# Reading an antibody interface with a BrnT family toxin

The target, a BrnT family toxin from Hyphomicrobiales: MEFEWDEAKRAEIYAKRGVDLLEAALIFENDVLEKEDTREHYGENRIIALGMVDGEVYIVVYTKRGGIYRLITAWKGGRRDREKYEKRKP

The starting antibody Fv: VH: QITLKESGPTLVKPTQTLTLTCSFSGFSLEFGALSIGWIRQPPGKALEWLALISSNDKKEHTTSLKTRLTISKDTSKNQVVLTMTNMDPVDTATYYCARLLKFRAGGLAFFNIWGQGTTVTVSS VL: ELVLTQPPSVSAAPGQKVTISCSGSSSNSGLLYVSWYQQLPGTAPKLLIYDSRYRLSGIPDRFSGSKSGTSATLGITGLQTGDEADYYCGTYSTSLSRWVFGGGTELTVL

The predicted pose of the binder on its target:
């Protein structure tokens, strides 16, 4: 599993939200809850992943390209996101 | 909760072989960005990196100890094993295992989770 | 061979600022990606800063990192007695296929 990202976007997200795309991408080490991102109409499918890194819940938006995960954006999840993740089937 | 724990003998005689096991939980060493490394620290001295094993079984060793070190993994047991031959009193140190994340081929890497360490004394 | 050089010690009073440098000696490549580790007395190291300037989640913003050329800097503002520790920089050399730590810096808060 390899990742790619836009460095300018990564820096922007970090400055605005205090979230690093690369730290958030660690959710893929374990179970994630995924759904298609229907907010955008593109030739490429965007996926919204909900997962946990060291007790923190993150949401990561990405696409898959030939075995590579292209990270688009991320943010920390709220209380409802944490509850949803904790009720997941392992 | 991601954890790593070192285990093995605390006392080893000179010339013997040291075998240390890193047992980890909360992740699998199948995630492509992951490696496990071993680092030691003699009393009152600096950290010294020893060896690294990646999820795809790539192995790297510090040059000065390459002929004495073997690193291997057992993915089914969530374990990484370090073997160091011909122990000498100068090898007395605290030995840590730690998890390395590497996000770009050959570049962006850092140890994000550390074990608590195990102290190994080499003495007669 | 890549060697990372750090000052052996630094000190400052509580509330003050300190910086700790990490200088590379190799001409093969610069310090592209530096990480910083704190080792409190009697404990294992822990990651503070990665990719030269990114703070790990949960690390206070009074810890900061920067990089210029072959040198990296850890900055600590608002010093607290609990910041007394050894601090290490580290980097991975792709050309040498090796990890390297700096020699460490002992921070004393007086």
């Amino acid at each position: 599993m390899e990742f790619e990202w836009d460095e300018a976007k990564r820096a922007e997200i970090y400055a605005k939200r205090g979230v690093d795309l690369l730290e958030a991408a660690l959710i893929f080490e374990n179970d994630v809850l995924e759904k298609e991102d229907t907010r955008e109409h593109y030739g490429e499918n965007r996926i919204i992943a909900l997962g946990m890194v060291d007790g923190e819940v993150y949401i990561v938006v990405y696409t898959k390209r030939g075995g590579i995960y292209r990270l688009i954006t991320a943010w920390k999840g709220g209380r409802r996101d944490r509850e949803k993740y904790e009720k997941r089937k392992p | 909760q991601i954890t790593l724990k070192e285990s093995g003998p605390t006392l080893v005689k000179p010339t013997q072989t040291l075998t240390l096991t890193c047992s980890f939980s909360g992740f699998s060493l199948e995630f492509g960005a992951l490696s496990i490394g071993w680092i030691r620290q003699p009393p009152g001295k600096a950290l010294e990196w020893l060896a690294l094993i990646s999820s795809n079984d790539k192995k790297e060793h510090t040059t000065s100890l390459k002929t004495r070190l073997t690193i291997s993994k057992d993915t089914s047991k969530n374990q990484v094993v370090l073997t160091m031959t011909n122990m000498d009193p100068v090898d007395t140190a605290t030995y840590y295992c730690a998890r390395l994340l590497k996000f770009r081929a050959g570049g962006l890497a850092f140890f994000n989770i550390w074990g608590q360490g195990t102290t190994v004394t080499v003495s007669s | 061979e890549l060697v990372l050089t750090q000052p052996p010690s630094v000190s400052a009073a509580p509330g003050q600022k300190v910086t700790i440098s990490c200088s590379g000696s190799s001409s093969n490549s610069g310090l592209l990606y530096v990480s910083w580790y704190q080792q409190l007395p009697g404990t294992a190291p822990k990651l503070l800063i990665y990719d030269s300037r990114y703070r790990l989640s949960g690390i206070p913003d009074r810890f900061s990192g920067s990089k210029s050329g072959t040198s990296a800097t850890l900055g600590i503002t608002g010093l607290q007695t609990g910041d007394e520790a050894d601090y290490y920089c580290g980097t991975y050399s792709t050309s040498l296929s090796r990890w390297v730590f700096g020699g460490g810096t002992e921070l004393t808060v007086l």

The target site combines hydrophobic residues (F3, W5, L22, L26, F28) with many acidic ones (E2, E4, E7, D20, E23, E29). The heavy chain covers the hydrophobic patch, while the light chain meets target R10, Y14, D20 and E23. Numbering runs sequentially along each chain.

All structures and binding effects here are computed, and none has been tested experimentally. Each design is compared with its parent, the best design so far.

## The hydrophobic patch and its rim

Q: Would heavy-chain L101F with F103W be preferred over the parent?

A: No, the parent is predicted to bind better. F101 keeps target L26 and adds E29, but W103 loses target W5. Two larger side chains may fit this patch less well.

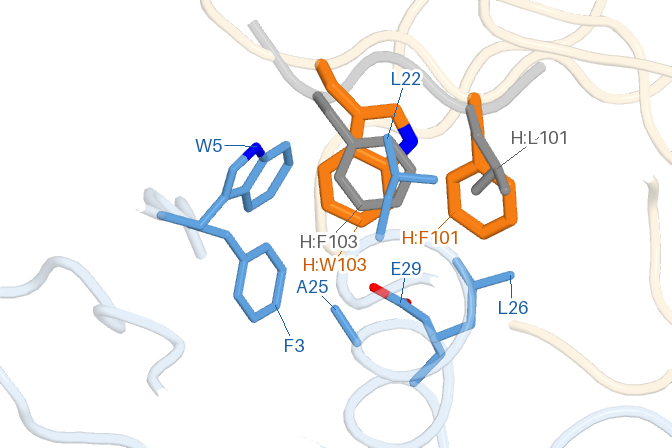
Heavy-chain L101F and F103W near target F3, W5, L26 and E29, with old side chains gray, new ones orange and target residues blue. Throughout, dashed lines are the polar contacts of just the one model drawn; the text goes by what most predictions agree on, which may be fewer bonds.

Q: Does binding survive heavy-chain R99N with F103V intact?

A: No, predicted binding weakens greatly, and the pose changes. Position 99 trades its salt bridge with target E29 for a hydrogen bond to the M1 backbone. Where F103 touched target F3, W5, L22 and L26, the smaller valine reaches only W5.

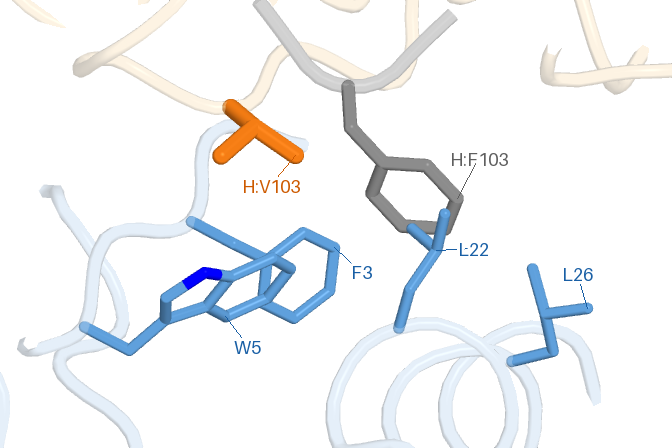
Heavy-chain F103V with target F3, W5, L22 and L26.

Q: Should heavy-chain L108I bind worse than the parent?

A: No, it should bind about equally, so the parent stays. Both of these similarly sized hydrophobic side chains rest against target W5. Nearby, heavy-chain A105 replaces R104 against that tryptophan.

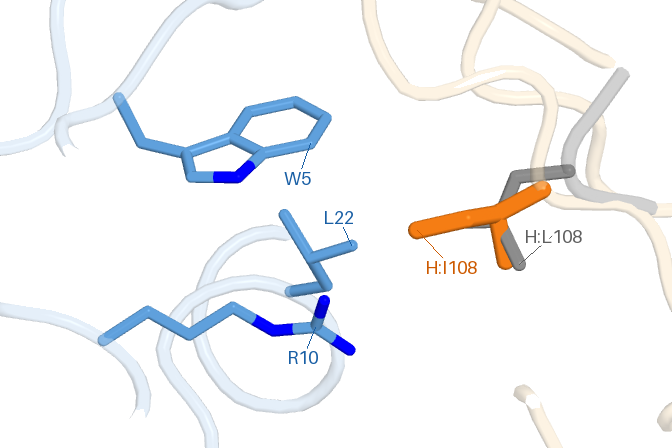
Heavy-chain L108I with target W5, R10 and L22.

Q: Any binding penalty from heavy-chain F31M with light-chain Y50V?

A: Yes, a large predicted penalty. In the parent, F31 lies against target M1, F3, F28 and E29, and Y50 hydrogen-bonds to target D20. Both rings and the hydroxyl are now gone, and the complex is too uncertain to show new contacts.

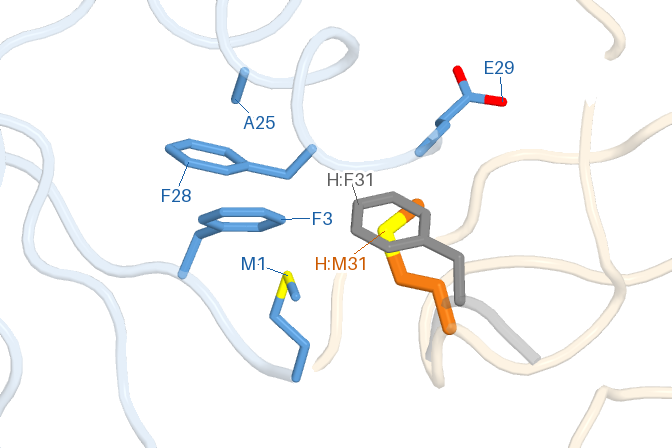
Heavy-chain F31M, overlaid on the parent's pose, with target M1, F3, F28 and E29.

Q: Does heavy-chain F103R leave binding unchanged?

A: No, predicted binding falls sharply, and no reliable arrangement emerges. The hydrophobic surface formed by target F3, W5, L22 and L26 probably cannot accommodate a charge, despite the acids around it.

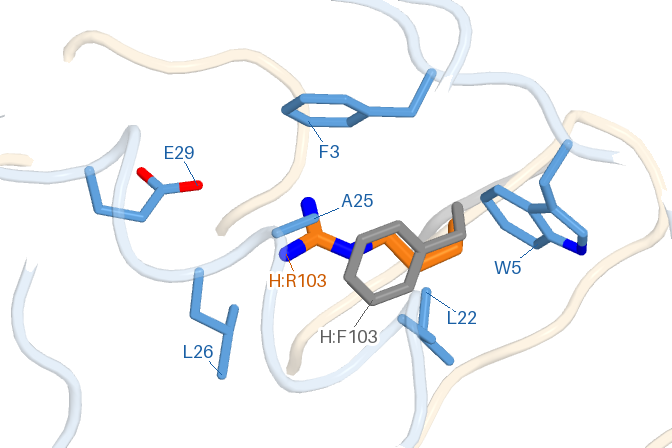
Heavy-chain F103R with target F3, W5, L22 and L26.

Q: Would heavy-chain L34H be preferred over the parent?

A: No, neither is predicted to bind better, and leucine stays. Histidine leans on target E29, which leucine only grazed, but heavy-chain F31 loses target F28. These changes may cancel.

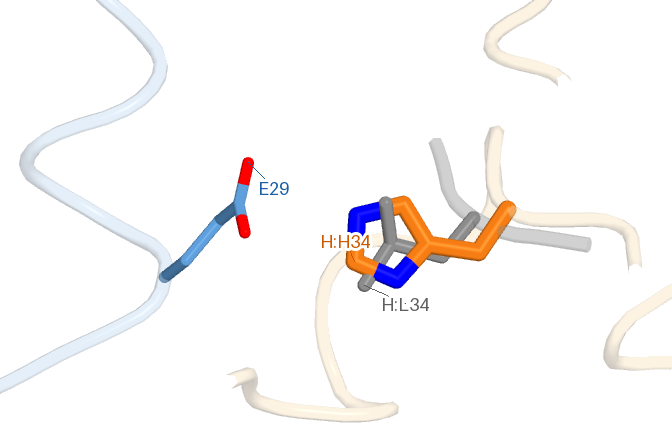
Heavy-chain L34H beside target E29.

## CDR-H3 and the neighboring loops

Q: Does binding survive heavy-chain G106Q with L108I intact?

A: Yes, and it is predicted to improve, making this the new parent. Glycine had no lasting contact, whereas glutamine lies along target E4 and W5 and hydrogen-bonds to E7 and the W5 backbone. Position 108 shifts from target W5 to L22, joined there by heavy-chain F110 and light-chain Y50. Heavy-chain R104 gains a salt bridge with target E2. Since L108I alone was neutral, glutamine probably drives the gain, though the two may cooperate.

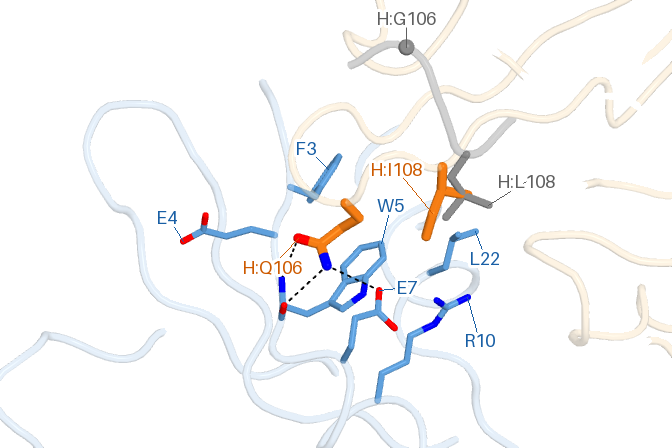
Heavy-chain G106Q and L108I with target E4, W5, E7 and L22.

Q: Should heavy-chain L101Y with light-chain Y54W bind worse than the parent?

A: Yes, it is expected to bind far worse. Y101 still touches target L26, and W54 still touches target R10, Y14 and D20. The contacts do not explain the drop.

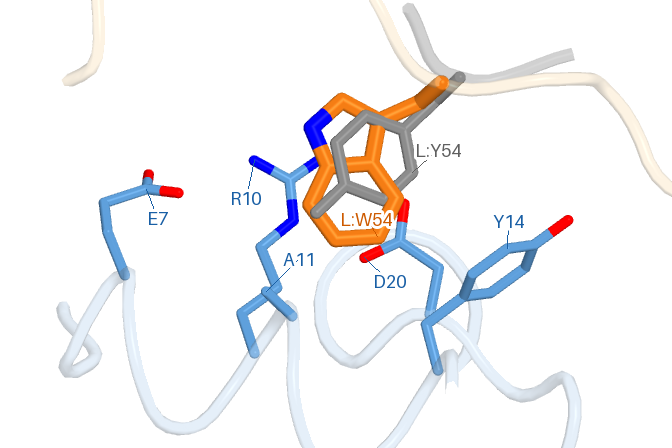
Light-chain Y54W with target R10, Y14 and D20.

Q: Any binding penalty from heavy-chain Q106R with I108D?

A: Yes, a penalty is predicted. Arginine forms a salt bridge with target E7 but gives up E4 and W5. Aspartate only skims target R10 and L22, where isoleucine sat against L22. The new charge pair apparently cannot repay the lost packing and backbone hydrogen bond.

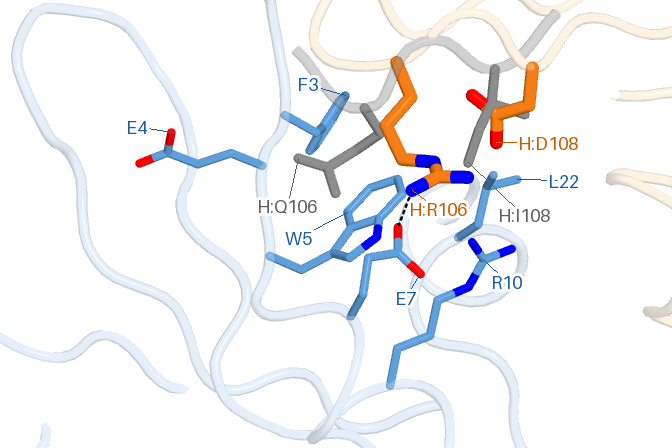
Heavy-chain Q106R and I108D with target W5, E7, R10 and L22.

Q: Does heavy-chain F103K leave binding unchanged?

A: No, modelled binding drops steeply. Lysine keeps target W5 but loses F3 and L22, while heavy-chain Q106 lets go of target E4 and W5. The phenyl ring may both cover the patch and position its loop.

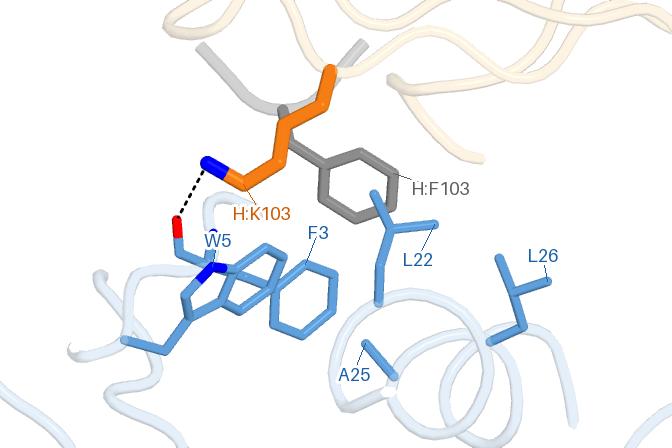
Heavy-chain F103K with target F3, W5 and L22.

Q: Would heavy-chain R99I with F103M be preferred over the parent?

A: No, the parent is predicted to bind far better, and this design cannot be placed reliably. Isoleucine cannot form the salt bridge with target E29. Methionine is hydrophobic but lacks the flat ring that met target F3, W5 and L22. Either loss could matter.

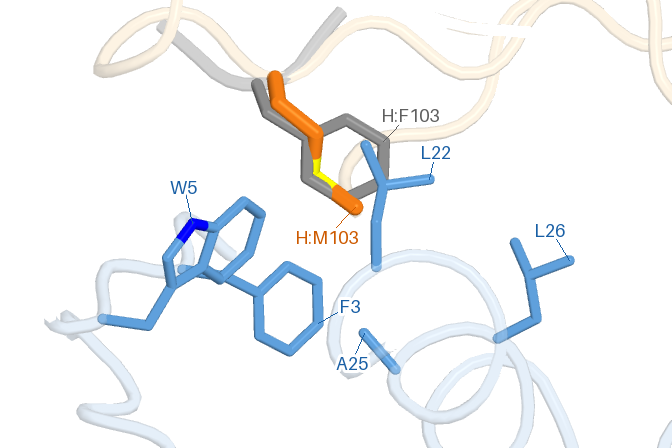
Heavy-chain F103M with target F3, W5 and L22.

## Along the target's N-terminal segment

Q: Does binding survive heavy-chain F31L intact?

A: No, predicted binding weakens. Leucine retains target M1 and F3 but misses F28 and E29, suggesting that this spot needs the ring's reach. Heavy-chain Q106 also loses target E4 and its hydrogen bond to E7.

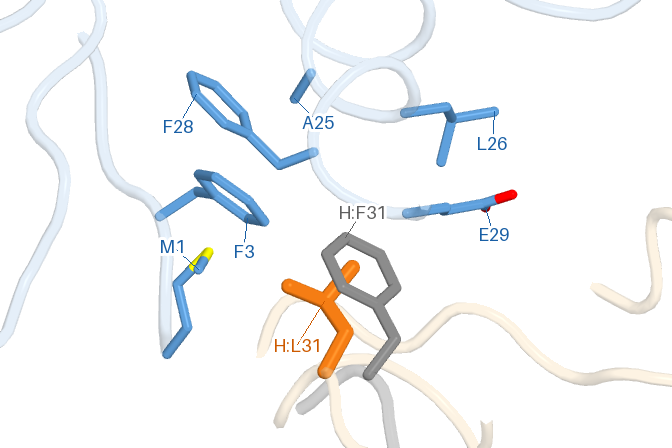
Heavy-chain F31L with target M1, F3, F28 and E29.

Q: Should heavy-chain L34V with A105L bind worse than the parent?

A: No, it is expected to bind better, and both mutations carry forward. Position 34 still only brushes target E29. At 105, alanine touched just target E4, while leucine also reaches E2 and I68. That extra packing is a plausible explanation, although neither mutation is tested alone.

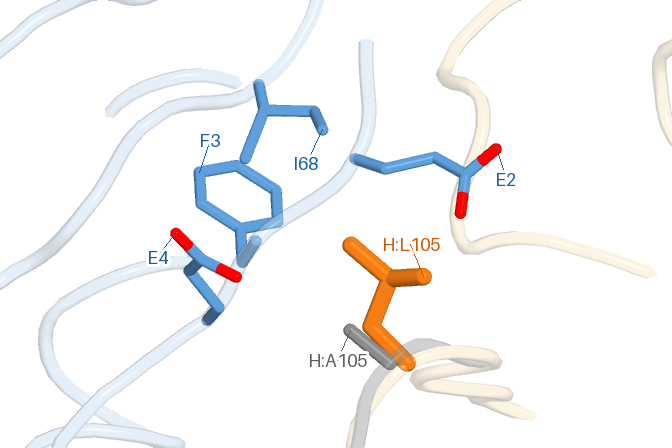
Heavy-chain A105L with target E2, E4 and I68.

Q: Any binding penalty from heavy-chain I108W?

A: Yes, a severe one is predicted. Tryptophan meets target W5 and E7 instead of L22. Heavy-chain F31, L105 and Q106 lose target F28, E2 and E4, respectively. The bulky ring seems to disturb the wider fit, despite a new salt bridge between light-chain R53 and target E7.

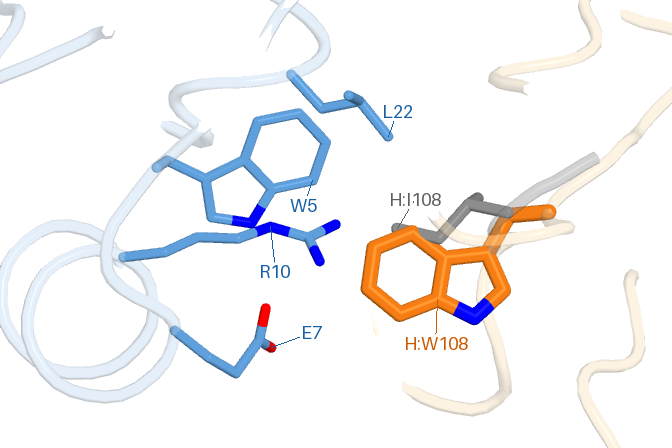
Heavy-chain I108W with target W5, E7 and L22.

Q: Does heavy-chain K102F with Q106F leave binding unchanged?

A: No, computed binding goes down. Position 102 makes no steady contact before or after. F106 still lies against target E4 and W5 but lacks glutamine's hydrogen bond to W5, which may contribute to the loss.

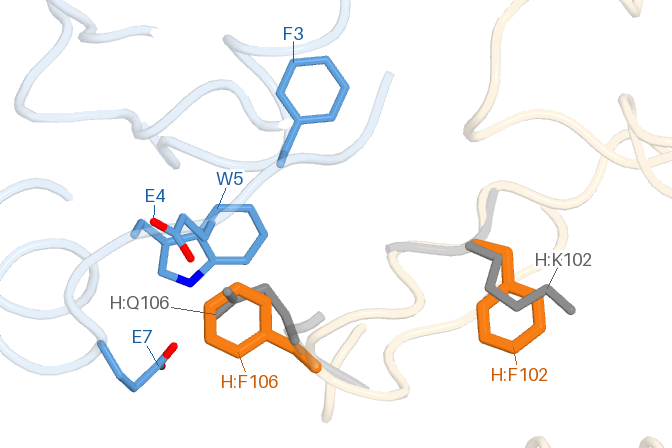
Heavy-chain K102F and Q106F with target E4, W5 and E7.

## Around target D20 to L26

Q: Would light-chain Y50I with R53K be preferred over the parent?

A: No, the prediction strongly favors the parent, and this design finds no dependable binding position. R53 only grazed target A11, whereas Y50 hydrogen-bonded to target D20 and touched L22. Losing tyrosine is the likelier cause, though it is not isolated.

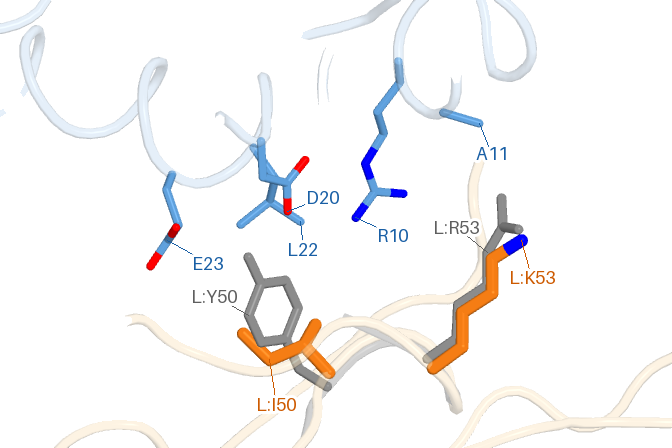
Light-chain Y50I and R53K, overlaid on the parent's pose, with target A11, D20 and L22.

Q: Does binding survive heavy-chain N112Q intact?

A: Yes, predicted binding improves, and the mutation is kept. Asparagine had no lasting contact. Glutamine, one methylene longer, just reaches target L26, and heavy-chain F31 now settles against that leucine too. The benefit may therefore be indirect.

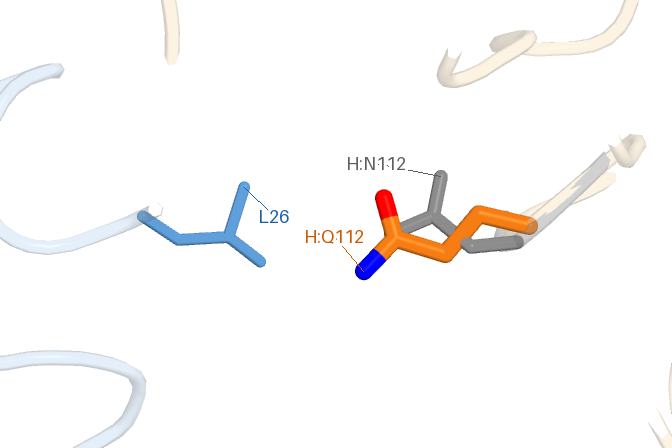
Heavy-chain N112Q beside target L26.

## The whole interface

The best design overall: VH: QITLKESGPTLVKPTQTLTLTCSFSGFSLEFGAVSIGWIRQPPGKALEWLALISSNDKKEHTTSLKTRLTISKDTSKNQVVLTMTNMDPVDTATYYCARLLKFRLQGIAFFQIWGQGTTVTVSS VL: ELVLTQPPSVSAAPGQKVTISCSGSSSNSGLLYVSWYQQLPGTAPKLLIYDSRYRLSGIPDRFSGSKSGTSATLGITGLQTGDEADYYCGTYSTSLSRWVFGGGTELTVL

It carries heavy-chain L34V, A105L, G106Q, L108I and N112Q, and is predicted to bind far better than the starting antibody, with a confidently modelled interface.

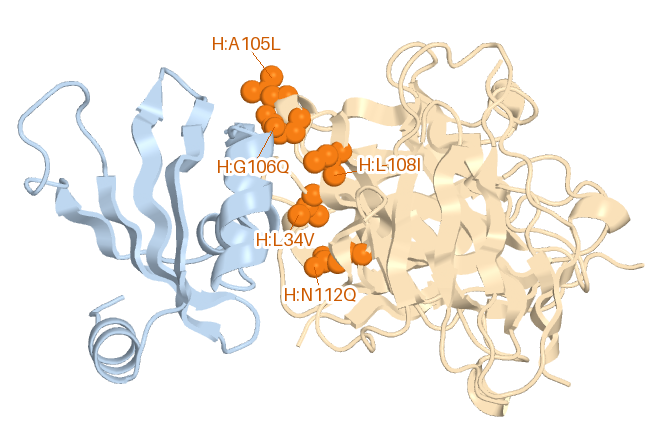
The final complex, with the target pale blue, the antibody pale orange and side chains that differ from the start as orange spheres.

The predictions favor phenylalanine at heavy-chain 31 and 103, covering the hydrophobic patch around target F3. They also favor a medium-sized aliphatic residue at heavy-chain 108 against target L22, glutamine at 106 for hydrogen bonds to target W5 and E7, and glutamine at 112 near target L26. Heavy-chain L105, introduced alongside V34, extends the packing to target I68.

The best design also retains heavy-chain R99 opposite target E29, heavy-chain L101 on target L26, and light-chain Y50 and Y54 around target D20. Evidence for these is less direct, since each was changed only alongside another mutation.

The predictions argue against a positive charge at heavy-chain 103, a smaller side chain at 31 and tryptophan at 108. Although this site is rich in acids, the designs that add positive residues fare worse, while well-fitted hydrophobic groups and neutral hydrogen-bonding side chains fare best.